# Substitutions in a minibinder against an HxlR-type helix-turn-helix protein

The starting design was an 88-residue, three-helix minibinder that rested its first and third helices against an HTH hxlR-type domain-containing protein from Bacilli.

Target sequence: MKELTIADTENFEIQSCRIEDGLEVLSGKWKLKILMQIFKNPTIRFSVLQKAIPGITQKMLTKNLRELEAEELIERRVYPTIPPKVEYALTEHGKELAPILDQLHYFGLKHRSYLEQKVNQKNG

Starting binder sequence: DDVERRAIRFLRRNIRTAKRIKRDNPDLSVEVDYFIFLARNYISIARQYIADRDDDDDDDADELLAQIDRANDLMERQFEKILRKLNQ

Predicted structure:
């Protein structure tokens, strides 16, 4: 029988902290919804983004965009038009979230279908 | 060079273009003057945002960024109006 070592315990703690770091980046009511909209629209203007997220106020959208920019997940791009156009886009670092969010979306669909199937079987 | 400083440079160019449109189209003076007013307002808000965004008080910077976006939307609508009237 092998005894647990101090290294085994420290490795588990390190893995747990890394999971929490990833989840913290997406914390709050709005950041995931904002990121999904920017994934769907590779560059997107503020007013379009606000209309795409029901219930978000201008103040809340501004706050969350500044936080996502501070985490280097999104960036602002300015174009020399009349007037200048400012759009939000994913950084190269932010694009690393895309496959993760795709898998979460896929699991969410499967889970909802699983639950709907169980409800129908229970009563039917 | 950040996004707000670049936007200010573009807006100064936009004002010069708008003044040229006004000179060539005196019947659009009111519409063009309003566009210039909106552009100067945007520049003022953007300068204030540059000054405030590096402070630890993010609430003021958040409001200024929202005002920048509203000013940009108004300018876009006003310029589209000017363009439509130029094509009449």
């Amino acid at each position: 029988m092998k005894e647990l070592t101090i290294a085994d315990t420290e490795n588990f703690e390190i893995q747990s902290c890394r999971i929490e770091d990833g989840l913290e980046v997406l914390s709050g009511k709005w950041k995931l919804k904002i990121l999904m909209q920017i994934f769907k629209n590779p560059t997107i203007r503020f007013s379009v983004l606000q209309k795409a997220i029901p219930g978000i106020t201008q103040k809340m959208l501004t706050k969350n965009l500044r936080e996502l920019e501070a985490e280097e997940l999104i960036e602002r791009r300015v174009y020399p038009t009349i007037p200048p156009k400012v759009e939000y886009a994913l950084t190269e670092h932010g694009k690393e979230l895309a496959p993760i969010l795709d898998q979460l979306h896929y699991f969410g669909l499967k889970h909802r279908s699983y639950l709907e199937q169980k409800v129908n079987q229970k009563n039917g | 060079d950040d996004v707000e400083r670049r936007a200010i440079r573009f807006l100064r160019r936009n004002i010069r273009t708008a003044k040229r449109i006004k000179r060539d189209n005196p019947d659009l003076s009111v519409e063009v003057d309003y566009f210039i007013f909106l552009a100067r307002n945007y520049i003022s808000i953007a300068r204030q945002y540059i000054a405030d965004r590096d402070d630890d008080d993010d609430d003021d910077a958040d409001e200024l960024l929202a005002q920048i976006d509203r000013a940009n939307d108004l300018m876009e609508r006003q310029f589209e109006k000017i363009l439509r009237k130029l094509n009449q």

Every structure and outcome here came from computation, and none was measured in an experiment.

Binder helix 1 lay along the target's strands and the loop between them, from Arg76 to Val86. Helix 3 ran from the target helix bearing Gln58, Thr62 and Arg66, past target Arg45 and Phe46, to that same loop. Helix 2 contributed less. Each mutant was built on and compared with the template, meaning the best design so far.

## p.Arg6Glu and p.Phe79Tyr

Binder Arg6 rested on target Val78, and binder Phe79 on target Ile82. This mutant was predicted to bind far worse, and the template stayed. No reliable pose emerged to show which substitution was responsible.

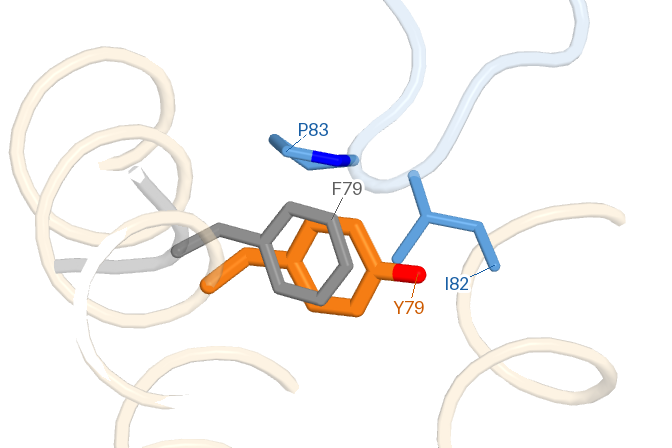
The p.Phe79Tyr site near target Ile82 and Pro83, with the old side chain gray, the new one orange and target residues blue. Each close-up shows one of several predicted models, with close polar atoms joined by dashes; the text goes by what most predictions agree on, which may be fewer bonds.

## p.Glu4Gln, p.Glu76Leu and p.Phe79Gln

Binder Glu4 and Glu76 formed salt bridges with target Arg76 and Arg45, respectively, while binder Phe79 touched target Ile82. Against the target, the modelled mutant performed far worse than the template. Its placement was uncertain, but removing two acidic partners of target arginines plausibly contributed.

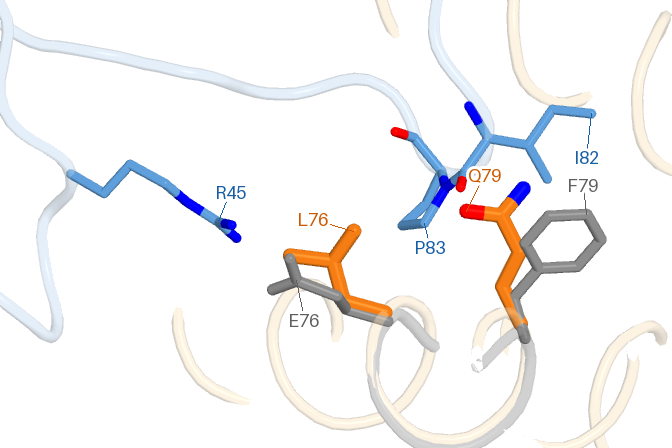
The p.Glu76Leu and p.Phe79Gln substitutions, overlaid on the earlier pose beside target Arg45, Ile82 and Pro83.

## p.Asp62Gly, p.Glu63Lys and p.Phe79Tyr

Binder Asp62 touched target Thr62 and Lys63 and paired with target Arg66. Binder Glu63 had no steady partner, and binder Phe79 met target Ile82. The mutant was predicted to bind more tightly and became the template.

Gly62 made a backbone hydrogen bond to target Thr62, the new Lys63 grazed target Gln58, and binder Tyr79 kept the loop contact. Binder Asp58 settled against target Lys59, Thr62 and Lys63. Losing the side chain at position 62 may have let the helices sit closer, although no substitution was isolated.

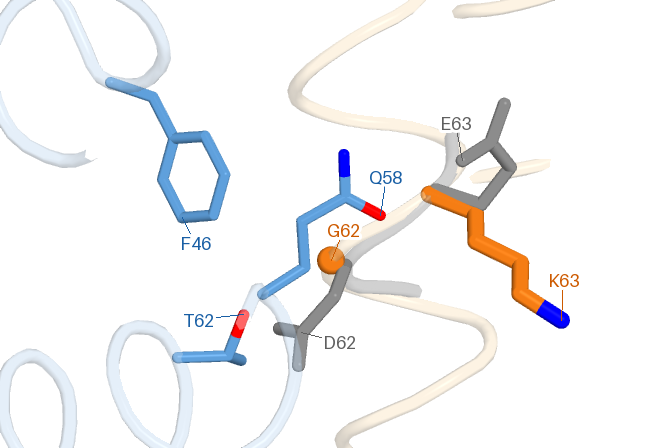
The p.Asp62Gly and p.Glu63Lys sites near target Phe46, Gln58 and Thr62, with the old binder overlaid on the new pose.

## p.Phe10Tyr and p.Gly62Ala

Binder Phe10 lay against target Val78, Pro80 and Pro84, and binder Gly62 hydrogen-bonded to target Thr62. Relative to the template, the pair made a poorer predicted binder and was dropped.

Tyr10 added target Tyr79, while Ala62 touched target Gln58 and Thr62 without the hydrogen bond. Binder Asp58 lost its packing, suggesting that even a methyl group might disturb the fit between the helices.

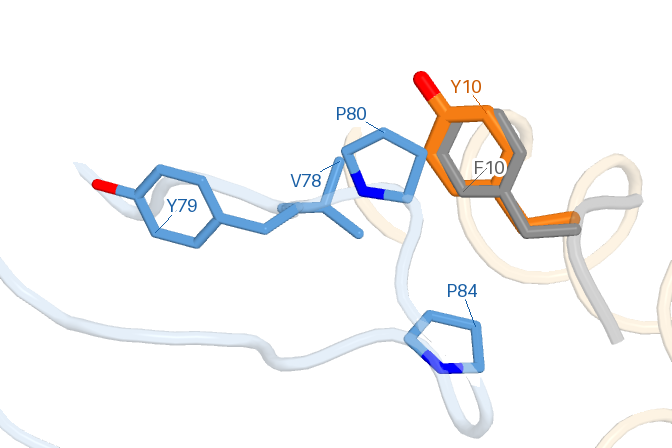
The p.Phe10Tyr site among target Val78, Tyr79, Pro80 and Pro84.

## p.Lys63Leu and p.Leu65Tyr

Binder Lys63 grazed target Gln58, and binder Leu65 leaned on target Phe46. Introduced into the template, these substitutions produced a large loss in computed binding.

Leu63 had no steady partner, whereas Tyr65 reached target Phe46, Thr62, Arg66, Arg76 and Tyr88. Binder Asp58 and Asp69 each lost some existing contacts, so the bulky ring may have gained its reach by displacing helix 3.

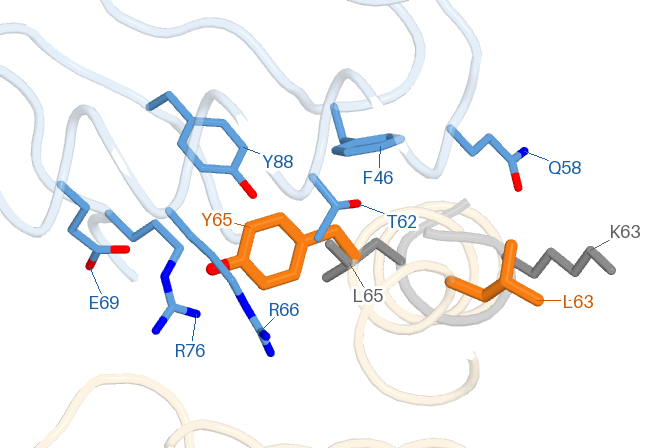
The p.Leu65Tyr and p.Lys63Leu sites with target Phe46, Gln58, Thr62, Arg66, Arg76 and Tyr88.

## p.Tyr42Val, p.Leu65Phe and p.Asp69Tyr

Binder Tyr42 skimmed target Pro84 and Val86, and binder Leu65 met target Phe46. Binder Asp69 hydrogen-bonded to target Ser47 and the backbone of target Phe46 and Ser47. The mutant was expected to bind far more loosely.

Val42 lost contact, Phe65 added target Thr62 and Arg76, and Tyr69 traded the hydrogen bonds for packing against target Phe46 and Val86. A small carboxylate suits the exposed backbone amides at the start of a helix, a role that tyrosine probably could not fill.

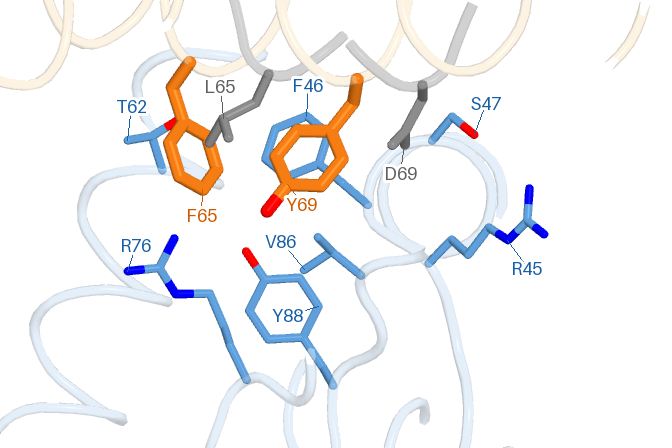
The p.Asp69Tyr and p.Leu65Phe sites with target Arg45, Phe46, Ser47, Thr62, Arg76 and Val86.

## p.Val3Ala, p.Tyr42His and p.Tyr79Phe

Binder Val3 touched target Arg76, Val78 and Val86, binder Tyr42 skimmed target Pro84 and Val86, and binder Tyr79 met target Ile82. This mutant was predicted to bind about the same, so the template stayed.

Ala3 kept only target Arg76, His42 had no steady partner, and Phe79 still met target Ile82. The lost contacts and the hydroxyl at binder position 79 appeared dispensable.

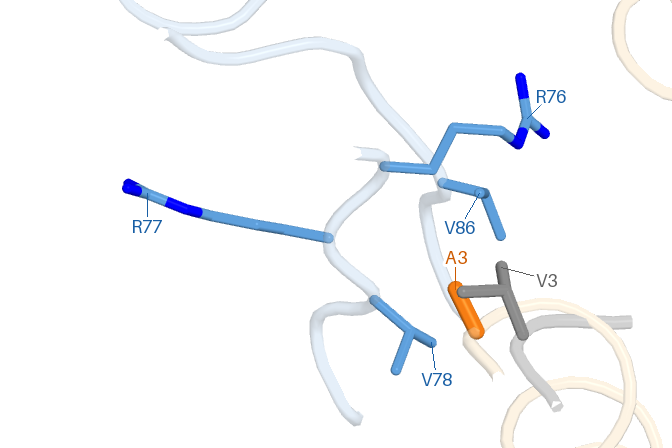
The p.Val3Ala site beside target Arg76, Arg77, Val78 and Val86.

## p.Glu4Arg, p.Phe10Met and p.Asn72Trp

Binder Glu4 paired with target Arg76, and binder Phe10 covered target Val78, Pro80 and Pro84. Binder Asn72 hydrogen-bonded to target Arg45 and the target Pro84 backbone. In the prediction, this form performed far worse than the template.

No dependable pose was found. Charge repulsion at position 4, loss of the ring at 10 and crowding at 72 were all possible causes.

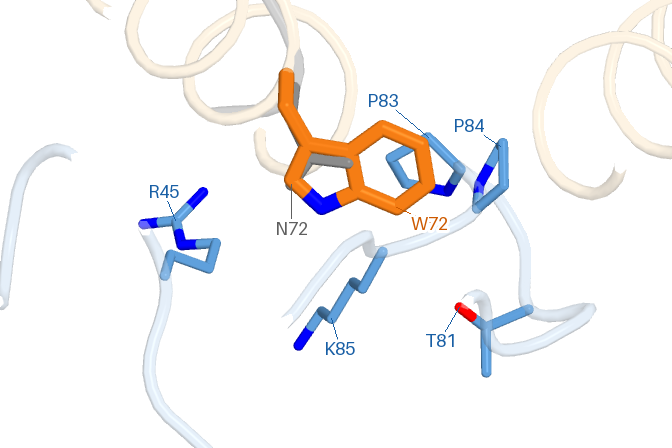
The p.Asn72Trp substitution, overlaid on the earlier pose near target Arg45, Thr81, Pro83, Pro84 and Lys85.

## p.Asp58Asn, p.Lys63Pro and p.Glu76Phe

Binder Asp58 and Glu76 formed salt bridges with target Arg66 and Lys85, respectively, and binder Lys63 grazed target Gln58. Computed binding was much looser than the template's.

Asn58 and Pro63 made no steady contact, and Phe76 touched only target Pro83. Both salt bridges were gone, and proline may also have distorted helix 3.

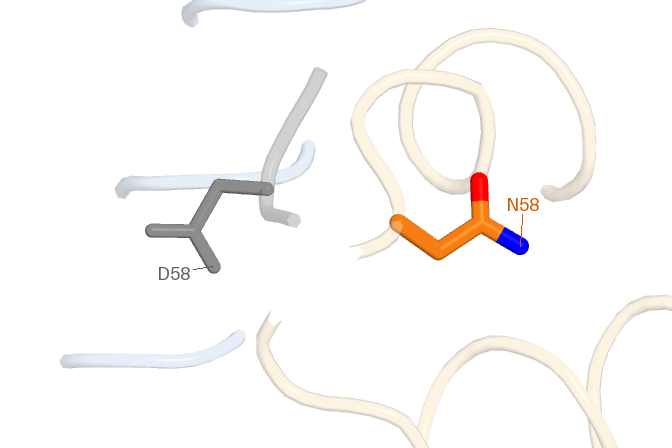
The p.Asp58Asn site, with the old binder overlaid on the new pose.

## p.Tyr42Phe and p.Glu76Tyr

Binder Tyr42 lightly touched target Pro84 and Val86, while binder Glu76 lay on target Pro83 and paired with target Lys85. Relative to the template, the substitutions made a much poorer predicted binder.

Phe42 lost contact, and Tyr76 kept target Pro83 without the salt bridge. Because histidine had been tolerated at position 42, losing the glutamate seemed the likelier cause.

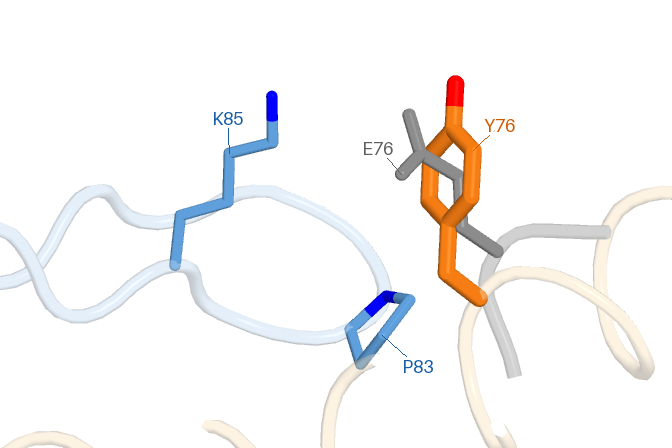
The p.Glu76Tyr site beside target Pro83 and Lys85.

## p.Asp59Pro and p.Asn72Asp

Binder Asp59 touched target Lys59, and binder Asn72 hydrogen-bonded to target Arg45 and the target Pro84 backbone. Placed in the template, the pair produced a loss in modelled binding.

Pro59 lost contact. Asp72 gained salt bridges with target Arg45 and Lys85 but gave up the backbone bond, which aspartate cannot donate. That trade or the proline could have been responsible.

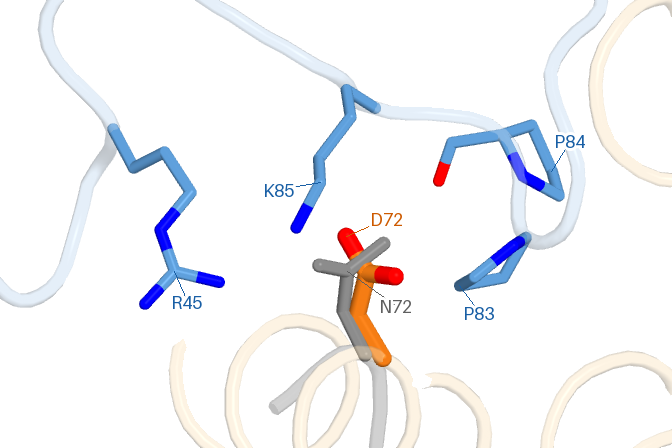
The p.Asn72Asp site with target Arg45, Pro83, Pro84 and Lys85.

## p.Asp58Glu, p.Leu65Tyr and p.Glu76Leu

Binder Asp58 and Glu76 paired with target Arg66 and Lys85, respectively, while binder Leu65 met target Phe46. The mutant was predicted to hold the target far more loosely.

Glu58 touched target Lys59 and Lys63, Tyr65 added target Thr62, and Leu76 kept target Pro83. Both salt bridges and the hydrogen bond of binder Gly62 disappeared, which probably outweighed any added packing.

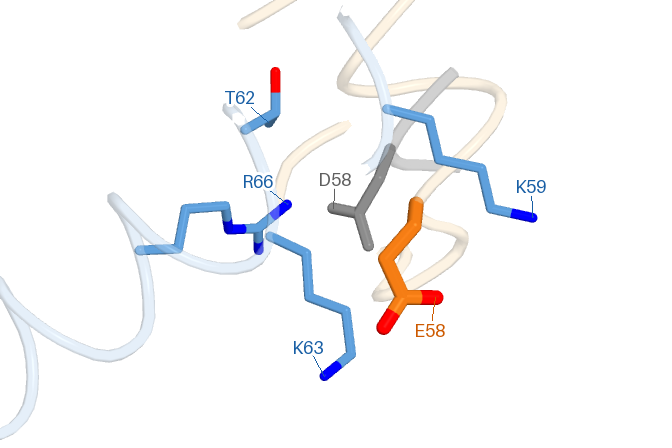
The p.Asp58Glu site facing target Lys59, Thr62, Lys63 and Arg66.

## p.Arg6Ser and p.Leu65Tyr

Binder Arg6 rested on target Val78, and binder Leu65 on target Phe46. This mutant was computed to bind far worse.

Ser6 scarcely reached target Val78. Tyr65 again added target Thr62, while binder Asp58 lost some packing. Excess bulk at position 65 fitted the earlier results, although both mutants lacking Arg6 had also fared badly.

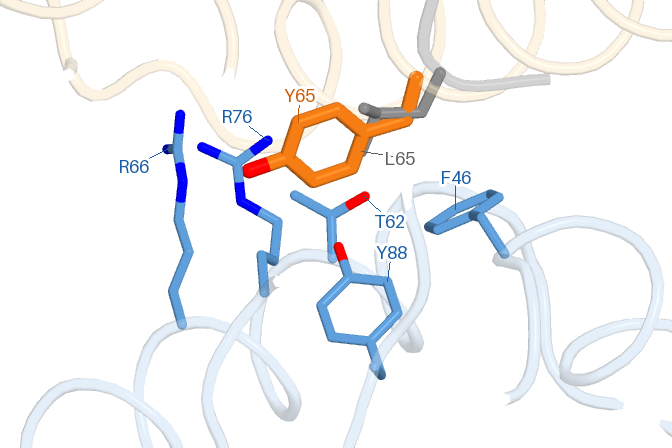
The p.Leu65Tyr site with target Phe46, Thr62, Arg66, Arg76 and Tyr88.

## p.Lys63Thr and p.Met75Ile

Binder Lys63 grazed target Gln58, and binder Met75 lay on target Pro83. Against the target, the modelled mutant performed far worse than the template.

Thr63 gained a hydrogen bond to target Gln58, Ile75 kept target Pro83, and binder Asp58 lost some packing. These contacts hardly explained so large a drop, though two beta-branched residues may have strained helix 3.

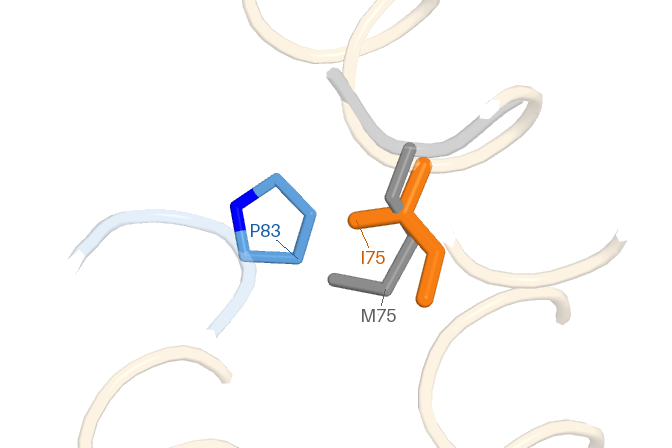
The p.Met75Ile site against target Pro83.

## p.Asn14Gln, p.Leu65Asp and p.Asp69Tyr

Binder Asn14 touched target Ile82, binder Leu65 met target Phe46, and binder Asp69 hydrogen-bonded to target Phe46 and Ser47. Predicted binding was far looser than the template's.

The complex could not be placed reliably. Putting a charge beside target Phe46 while removing the carboxylate at binder position 69 was a plausible cause.

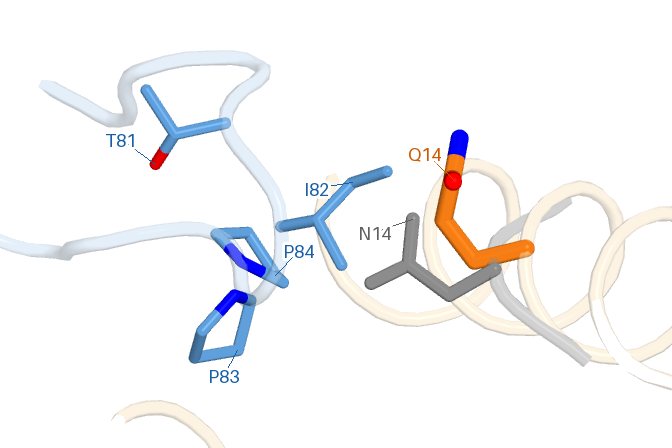
The p.Asn14Gln substitution, overlaid on the earlier pose near target Thr81, Ile82, Pro83 and Pro84.

## p.Tyr49Asn and p.Met75Thr

Binder Tyr49 brushed target Arg66 and Arg76, and binder Met75 lay on target Pro83. The pair made a roughly equivalent predicted binder, and the template stayed.

Asn49 brushed target Arg76, Thr75 kept target Pro83, and binder Tyr42 gained a hydrogen bond to the target Pro84 backbone. Position 75 could apparently accept a beta-branched residue, which shifted suspicion for the earlier drop toward p.Lys63Thr.

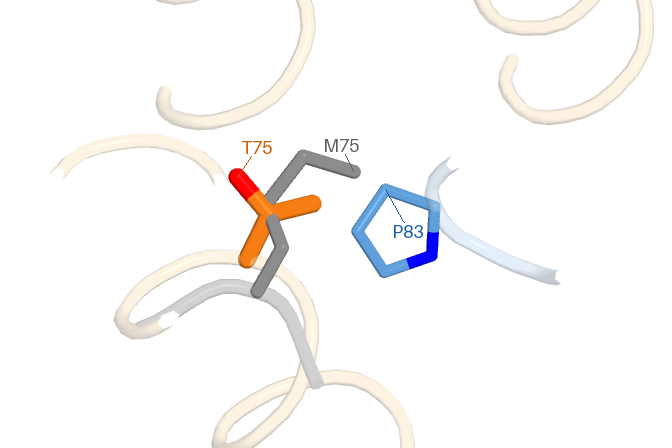
The p.Met75Thr site against target Pro83.

## p.Asp58Tyr and p.Ala66Met

Binder Asp58 touched target Lys59, Thr62 and Lys63 and paired with target Arg66, while binder Ala66 scarcely reached target Phe46 and Gln58. Together, the substitutions produced a gain in predicted binding, and the mutant became the template.

Tyr58 lay across the same target residues without the salt bridge, and Met66 packed against target Phe46, Ser47 and Gln58. Binder Tyr49 gained a hydrogen bond to target Arg66. The ring may have suited the long hydrocarbon stems of lysine and arginine while methionine filled spare room, but their shares could not be separated.

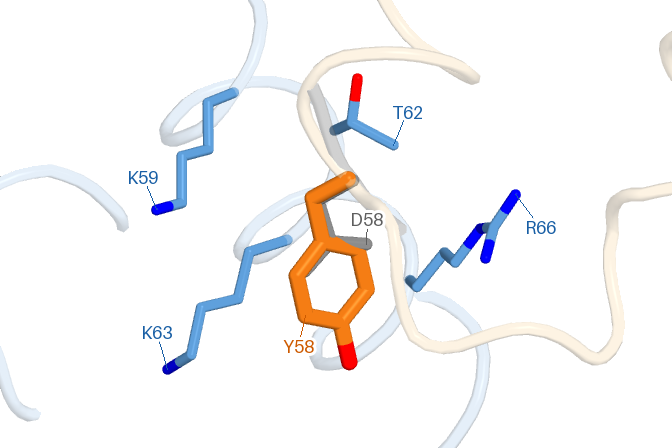
The p.Asp58Tyr site facing target Lys59, Thr62, Lys63 and Arg66.

## p.Asn14Gln, p.Lys63Leu and p.Asn72Asp

Binder Asn14 touched target Ile82, binder Lys63 grazed target Gln58, and binder Asn72 hydrogen-bonded to the target Pro84 backbone. The mutant was expected to bind more loosely than the new template and was dropped.

Gln14 added a hydrogen bond to the target Thr81 backbone, and Leu63 still grazed target Gln58. Asp72 touched target Pro83 but again lacked the backbone bond, a possible cost in both mutants that carried it.

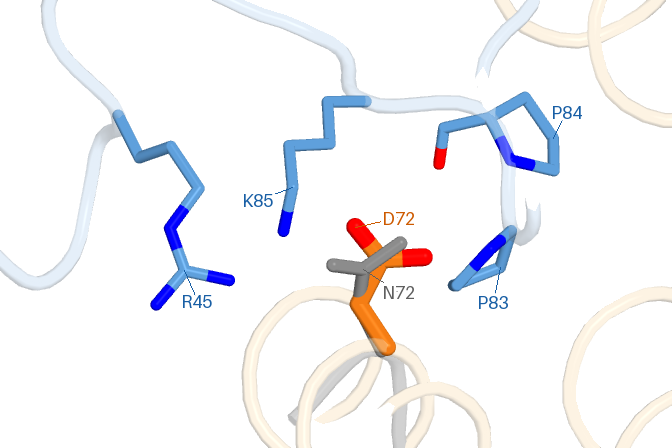
The p.Asn72Asp site near target Arg45, Pro83, Pro84 and Lys85.

## The resulting design and what the target wanted

The best design carried p.Asp58Tyr, p.Asp62Gly, p.Glu63Lys, p.Ala66Met and p.Phe79Tyr. It was predicted to bind far better than the start, with a confidently modelled interface.

Final binder sequence: DDVERRAIRFLRRNIRTAKRIKRDNPDLSVEVDYFIFLARNYISIARQYIADRDDDDYDDAGKLLMQIDRANDLMERQYEKILRKLNQ

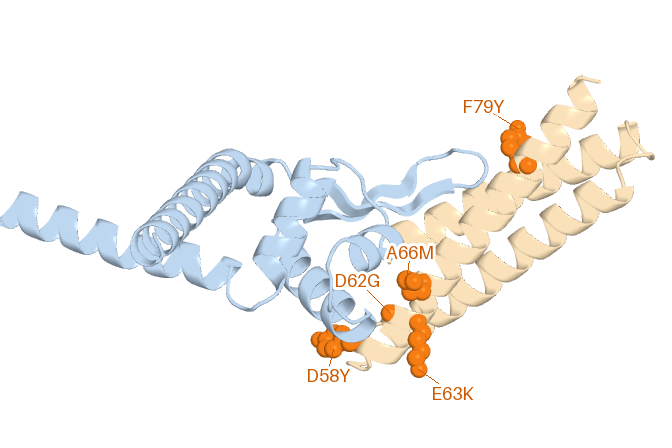
The whole final complex, with the target pale blue, the binder pale orange and side chains that differ from the start as orange spheres.

Because substitutions always came in groups, the preferences of single positions remained inferences. On binder helix 3, the predictions favored an aromatic ring at 58, glycine at 62 against the target helix, and leucine at 65 and methionine at 66 around target Phe46. They also favored a run of polar partners: binder Asp69 for target Ser47 and the nearby backbone, binder Asn72 for the target Pro84 backbone, and binder Glu76 for target Lys85. On helix 1, they favored keeping Glu4 opposite target Arg76, and Arg6 and Phe10 over target Val78. Binder positions 3, 42, 49 and 75 appeared to tolerate some change, and 79 accepted phenylalanine or tyrosine.

The predictions disfavored binders with aromatic or acidic residues at 65, tyrosine at 69, aspartate or tryptophan at 72, hydrophobic or aromatic residues at 76, or proline in helix 3. Every mutant that replaced binder Lys63 also fared worse, which its faint contact did not explain. Overall, added packing was favored only where the hydrogen bonds of helix 3 to the target backbone survived.